The target is a 2'-5' RNA ligase family protein from Gammaproteobacteria.

Target sequence: MKIYIAFLVEGLTEIEAARRKYDYLSGKVPLHLTLVFPLDVDNYEEDALTEFFSRYTAEKVSLSGVTGSLDNLVFLTLTRGNDFVIEIHNRLYNEFFSRSFDTSHTFFPHLTVGRCNNRREMLDAINDIGQITLDSINLNTLAVIQICEGGERKILSKFKLCTVANA

Starting minibinder sequence: MKEFKTYDKMIKYVLKYAKERGVIIVEIKYIKSPNKPEKDLNIVKYEKDGEYFEEEIAVKKRKK

All structures and binding effects described here are model predictions, and none is an experimental finding.

Should E27R be made, predicted recognition of the target continues essentially unaltered. Glu27, on the binder's first strand, rests against Leu70 in a target loop, whereas arginine finds no lasting partner. Reversing the charge and giving up that contact cost little, which suggests that this side chain contributes little. The starting design remains the baseline.

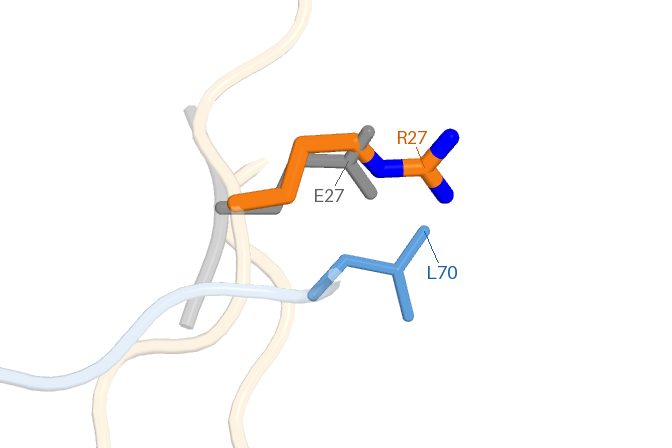
E27R beside target Leu70, with the old side chain in gray, the new one in orange and the target's residues in blue. Dashes in these pictures mark polar contacts in a single prediction; some don't hold up in repeat predictions, and the text doesn't count them.

I11T on the target: a probable wash. Ile11, in the binder's first helix, lies against target Thr79 and Phe108. The smaller, polar threonine gives up both contacts and hydrogen-bonds to target Asn82. The new bond may offset the lost nonpolar contact, and the baseline keeps Ile11.

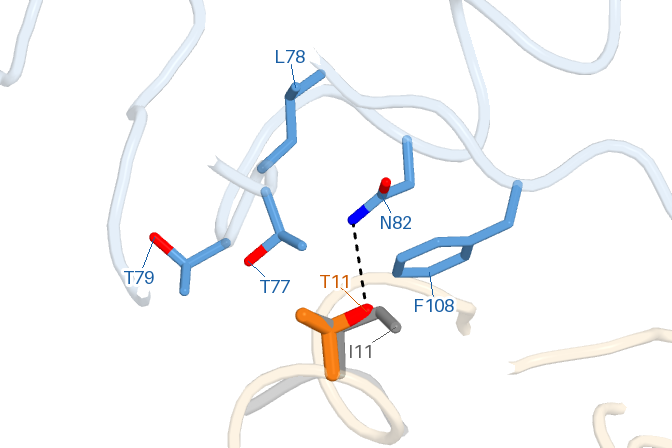
I11T among target Thr77, Leu78, Thr79, Asn82 and Phe108.

I'd call K45I neutral for predicted binding. Lys45, on the binder's second strand, only grazes target Leu70, and isoleucine makes no consistent contact. A hydrophobic side chain has little to offer unless it reaches a surface to cover, so the unchanged result is unsurprising. Lys45 stays.

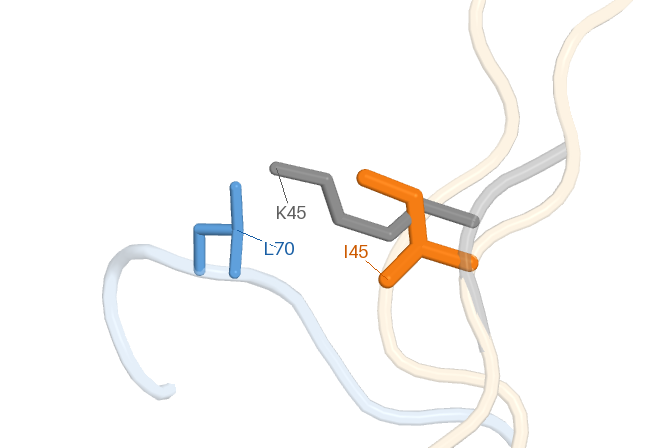
K45I near target Leu70.

D8Q with K12S is predicted to impair binding. Both positions are in the binder's first helix. Asp8 sits against target Thr79 and Arg80 and hydrogen-bonds to the backbone of Gly81 and Asn82, as well as to the Asn82 side chain. Gln8 keeps those bonds, adds others and removes a like-charge approach to target Asp83. Ser12, however, only brushes the Thr79 that Lys12 lay against.

New contacts also form elsewhere, including a hydrogen bond from binder Glu27 to target His105, so the contacts alone do not account for the loss. Either mutation could be responsible, and neither is kept.

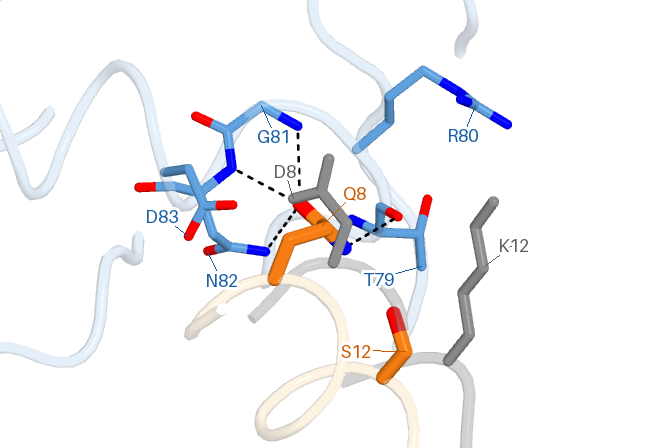
D8Q and K12S with target Thr79, Arg80, Gly81, Asn82 and Asp83.

The predicted outcome of D8M for engagement of the target is a large loss. With methionine in place of binder Asp8, the model cannot settle on a reliable bound arrangement. Target Asn82 begins a helix, and exposed backbone NH groups at such sites are good partners for a short carboxylate. Methionine cannot reproduce those hydrogen bonds, which plausibly removes an anchor. Asp8 stays.

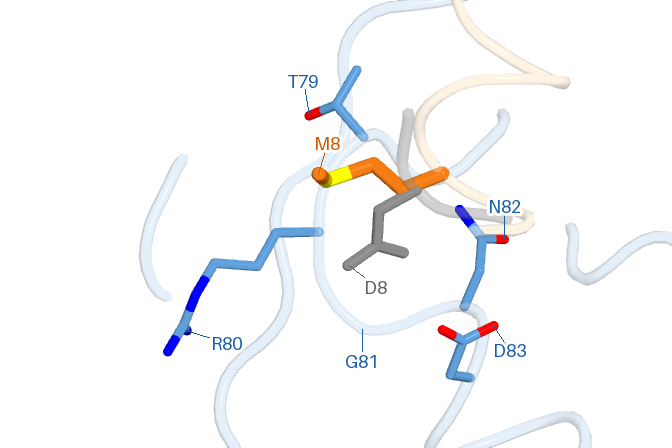
D8M with the target stretch from Thr79 to Asp83.

Set against the baseline, the L15Q candidate is predicted to bind about equally well. Leu15, further along the binder's first helix, lightly touches the target's strands at Ser64, Thr77 and Thr79. Glutamine hydrogen-bonds to the Ser64 backbone and to Thr77. These small polar residues suit an amide, but the bonds may only repay the cost of taking it out of water. The baseline is unchanged.

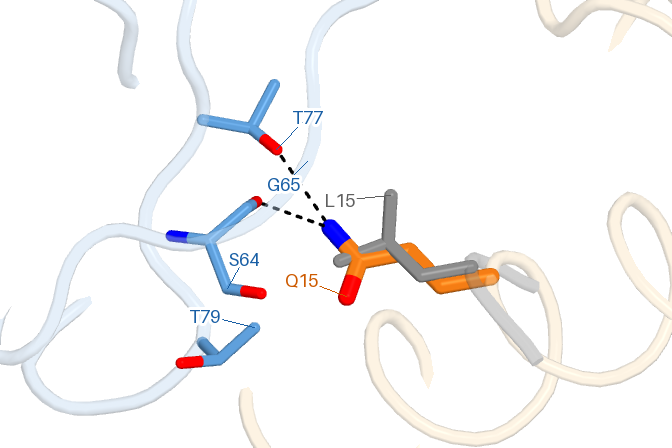
L15Q with target Ser64, Gly65, Thr77 and Thr79.

Should K64R be made, recognition of the target is expected to improve. This is the last residue of the binder's C-terminal tail, and neither lysine nor arginine holds a persistent target contact there. The mutation preserves the positive charge, and the contacts do not explain the gain. K64R enters the baseline.

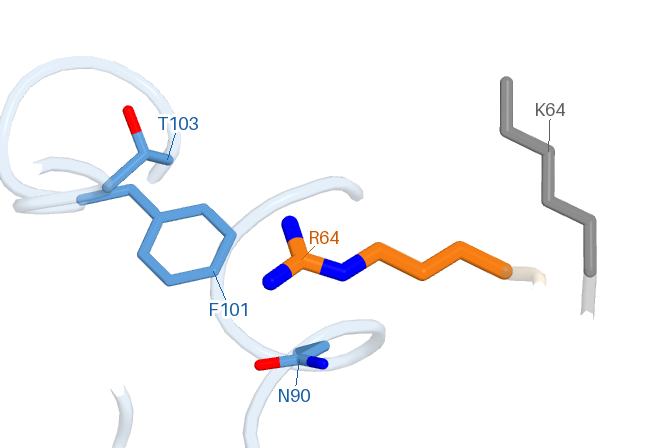
K64R near target Asn90, Phe101 and Thr103, with the old binder laid onto the new pose.

D8K on the target: probable severe impairment. As with methionine, no dependable complex emerges. Lysine might seem a good match for nearby target Asp83, but it cannot accept the hydrogen bonds that binder Asp8 takes from the Gly81 and Asn82 region. Those bonds appear to matter much more than relieving the charge repulsion, and the mutation is dropped.

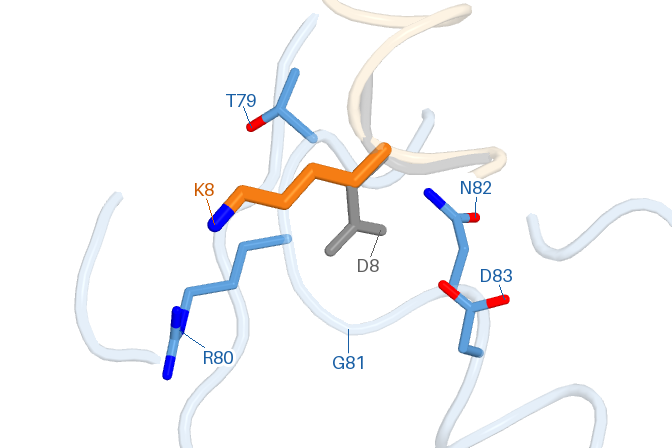
D8K with target Thr79 to Asp83, the candidate laid onto the earlier design's pose.

I'd call D8P with Y30F a heavy loser for predicted binding. Pro8 lies against target Asp83 and Ile86 and makes none of the aspartate's hydrogen bonds. On the binder's first strand, Tyr30 contacted target Thr106, while Phe30 meets Thr103. The whole binder shifts: its Tyr7 leaves target Asn82 and Ile86 and its Lys12 leaves Thr79, although some new contacts form along the first strand and at Leu15.

Losing Asp8 is the likelier cause given the earlier candidates, and proline can also strain a helix, but Y30F is not tested alone. Both mutations are discarded.

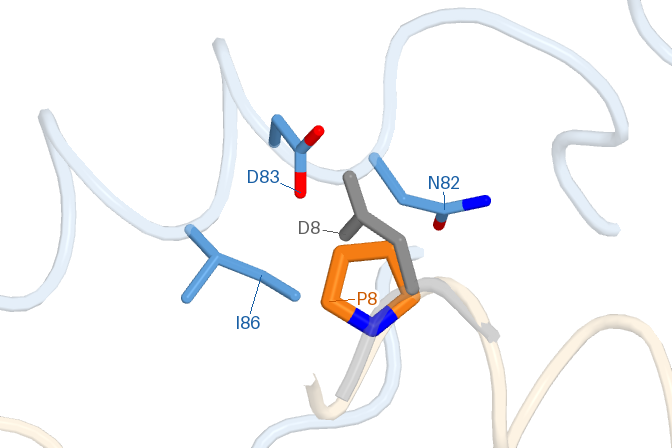
D8P with target Asn82, Asp83 and Ile86, the old binder laid onto the new pose.

K29T is predicted to improve binding. Position 29 is on the binder's first strand, and neither side chain engages the target consistently in this comparison. Threonine is β-branched and favors strands, so it may steady a segment whose other residues do meet the target, though the contacts offer no direct explanation. K29T joins K64R in the baseline.

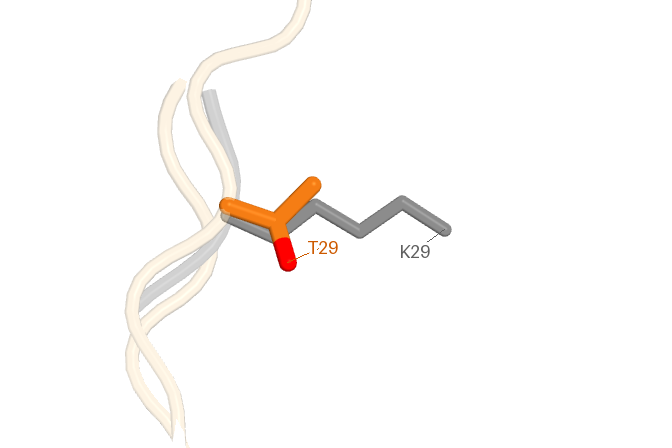
K29T, with no target residue close enough to be drawn.

The computed outcome of V26Q with R62N is a loss of engagement. Val26, on the binder's first strand, makes a backbone-to-backbone hydrogen bond with target Ser69 and leans on Met122 in a target helix. Glutamine keeps the backbone bond, but its side chain meets Arg119 instead. In the binder's tail, Arg62 skims target Asp83, and asparagine loses even that.

Giving up the nonpolar pairing of valine and methionine is a plausible cost, but the two mutations cannot be separated. Neither is carried forward.

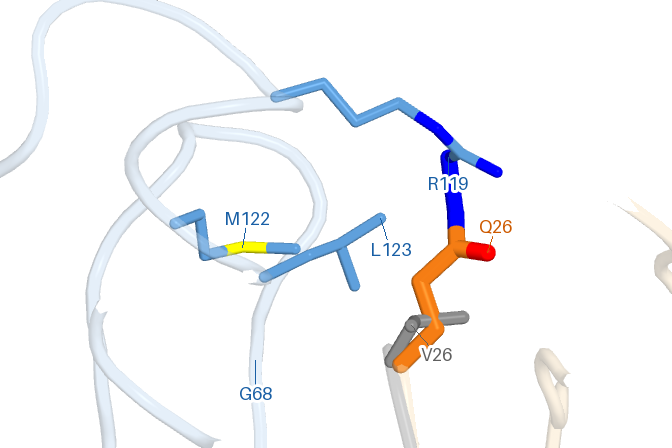
V26Q with target Gly68, Arg119, Met122 and Leu123.

Compared with the baseline, the R62V candidate is predicted to bind better. Where binder Arg62 only skimmed target Asp83, valine settles against Asp83, Ile86 and Glu87 on one face of a target helix. Binder Arg64 also gains contacts with target Asn90 and Thr103.

Two acidic neighbors might seem to call for arginine, yet a compact nonpolar group appears to fit better, perhaps by covering Ile86 and drawing the tail in. That reading also fits the polar asparagine's failure to make contact here. R62V is adopted.

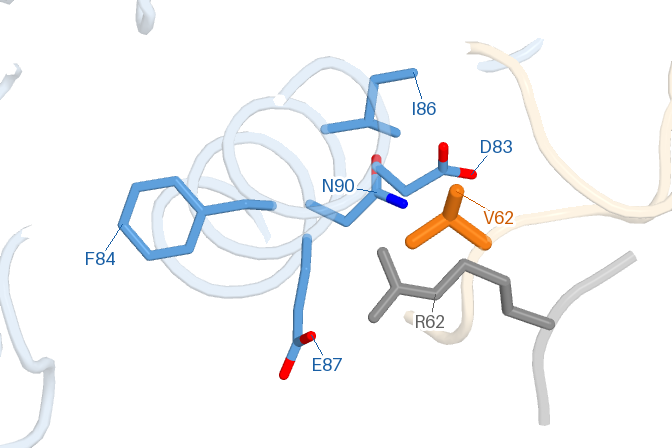
R62V with target Asp83, Phe84, Ile86, Glu87 and Asn90.

Should L15Q be made on this updated baseline, predicted recognition again stays about the same. Binder Leu15 now rests on target Ser64 and Gly65, while glutamine touches Gly65 and hydrogen-bonds to Thr77. The same result in two backgrounds suggests that this spot accepts either a nonpolar contact or a polar one. Leu15 is retained.

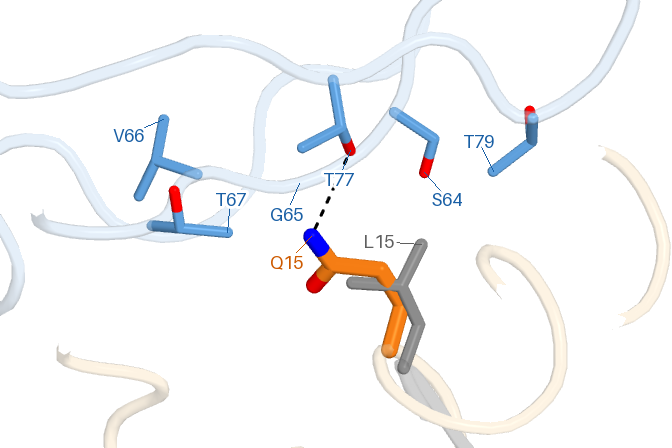
L15Q with target Ser64 to Thr67, Thr77 and Thr79.

T29H on the target: probably no real change. Binder Thr29 now makes glancing contact with target Thr106, and histidine adds an equally faint one with Phe108. Histidine is not β-branched, so branching alone is unlikely to explain the earlier gain at this position. Being rid of the long, charged lysine may matter more. Thr29 stays.

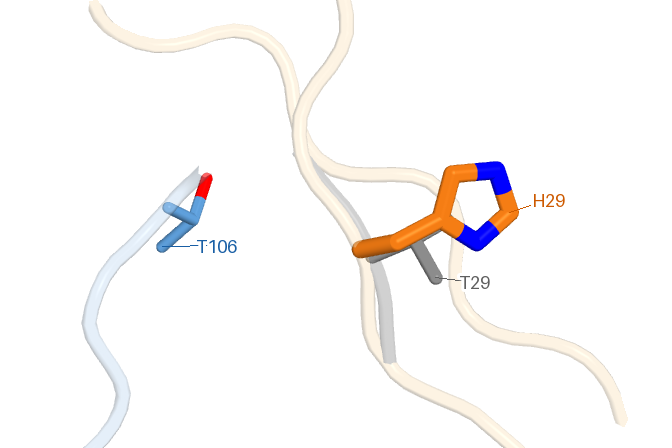
T29H beside target Thr106.

I'd call K63R with R64E a draw for predicted binding. In the binder's tail, Lys63 hydrogen-bonds through its backbone to target Asn90. Arg63 lacks that bond and brings its positive charge close to target Arg91. Arg64 lay against target Asn90, Phe101 and Thr103, of which Glu64 keeps only Asn90.

These changes look unfavorable, and the contacts do not explain why they cost so little. The end of the tail seems tolerant, unless the two mutations offset each other. Neither is taken up.

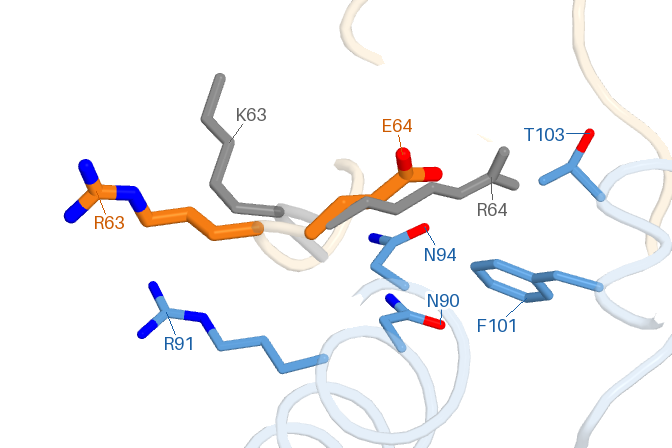
K63R and R64E with target Asn90, Arg91, Asn94, Phe101 and Thr103.

I28L with Y30N is expected to strengthen binding. Both positions are on the binder's first strand, facing a target loop. Leu28 keeps the nonpolar contact that Ile28 made with target Phe108. Tyr30 lay along target Ser104, His105 and Thr106, with its backbone hydrogen-bonded to Thr106. Asn30 stays against His105 and Thr106 and hydrogen-bonds to the backbone of both Ser104 and Thr106. Binder Asn42, on the second strand, gains a hydrogen bond to Thr106 as well.

A short amide is well suited to a loop's exposed backbone, and the smaller residue may make room for Asn42. Leucine could also fit Phe108 better, so the credit belongs to the pair. Both mutations enter the baseline.

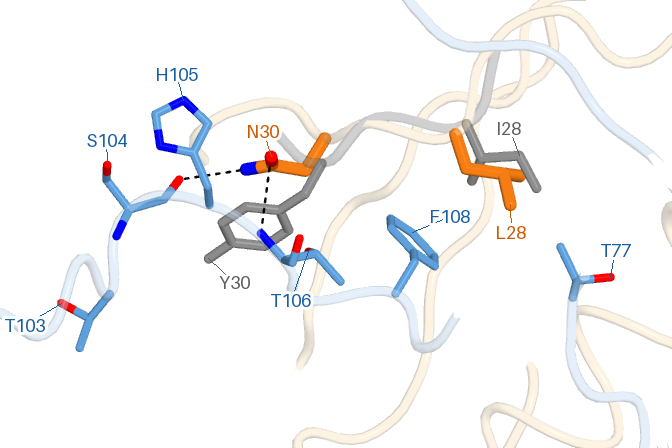
I28L and Y30N with target Thr77, Thr103 to Thr106, and Phe108.

The expected outcome of K12R for engagement of the target is a loss. Like binder Lys12, arginine lies against target Thr79, and it adds a hydrogen bond to that residue's backbone. Its neighbors in the helix give way, however: binder Asp8 and Ile11 lose contact with Thr79, and Tyr7 with target Asn82.

The bulkier guanidinium group may displace the helix from its site. New contacts from binder Val26 to target Ser69 and Leu70, and from binder Glu47 to target Arg119, apparently do not compensate. Lys12 stays.

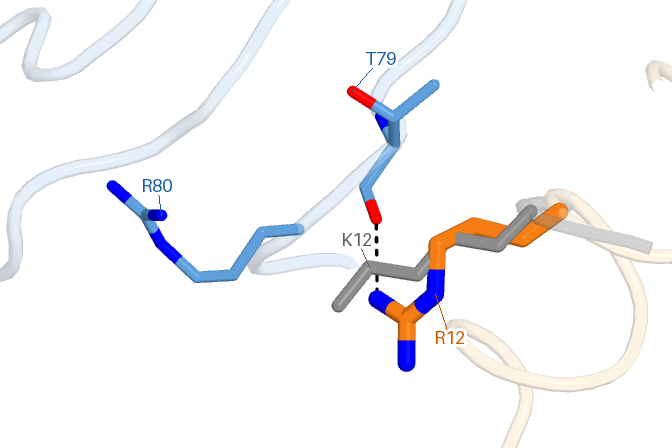
K12R with target Thr79 and Arg80.

Relative to the baseline, the I43R candidate is predicted to bind worse. Position 43, on the binder's second strand, has no sustained target contact with either side chain. Yet neighboring Asn42 loses its hydrogen bond to target Thr106, and binder Asn30 loses its bond to the Ser104 backbone. Binder Asp40 and Lys32 take up contacts with Thr106 and Ser104 respectively, and Leu15 gains one with target Ser64.

The effect seems indirect: isoleucine may support the binder's sheet in a way that aligns the two asparagines. The mutation is not kept.

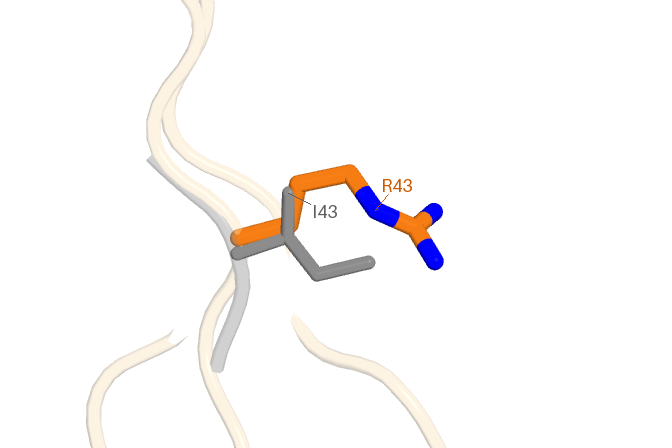
I43R, with no target residue near enough to be drawn.

The best design overall carries I28L, K29T, Y30N, R62V and K64R. It is predicted to bind far better than the starting design, and its interface is modelled with confidence.

Final sequence: MKEFKTYDKMIKYVLKYAKERGVIIVELTNIKSPNKPEKDLNIVKYEKDGEYFEEEIAVKKVKR

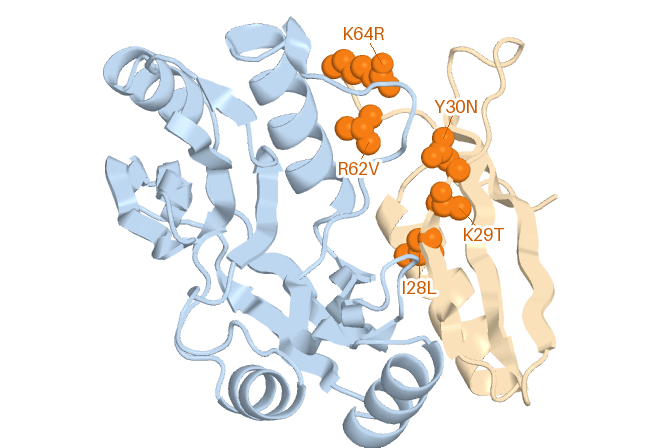
The final complex, with the target in pale blue, the binder in pale orange and the side chains that differ from the start as orange spheres.

Above all, the predictions favor aspartate at binder position 8, hydrogen-bonded to target Gly81 and Asn82 despite the nearby Asp83. Every candidate that replaces it fares worse, including the one with glutamine alongside K12S. Around it, the modelled helix sets aromatic Tyr7 against target Ile86 and Phe108, Met10 against Phe108, and Ile11 and Lys12 against Thr79.

The binder's first strand supplies backbone hydrogen bonds from Ile25 and Val26 to target Gly68 and Ser69, with nonpolar Ile24 and Val26 covering the target helix at Met122, Leu123 and Ile126. Further along, the predictions favor leucine at 28 against target Phe108 together with asparagine at 30, which joins binder Asn42 in bonding to the target's Ser104 to Thr106 loop. In the tail, they favor a small hydrophobic residue at 62 against target Ile86. Threonine or histidine at 29 and arginine at 64 also do well, for less clear reasons.

Binder positions 11, 15, 27 and 45 tolerate the substitutions tried. The changes to avoid are replacing Asp8, putting arginine at 12 or 43, and combining polar residues at 26 and 62. An added hydrogen bond or a better charge match is not enough on its own, and the predictions favor designs that leave the helix seated at target Thr79 and Asn82.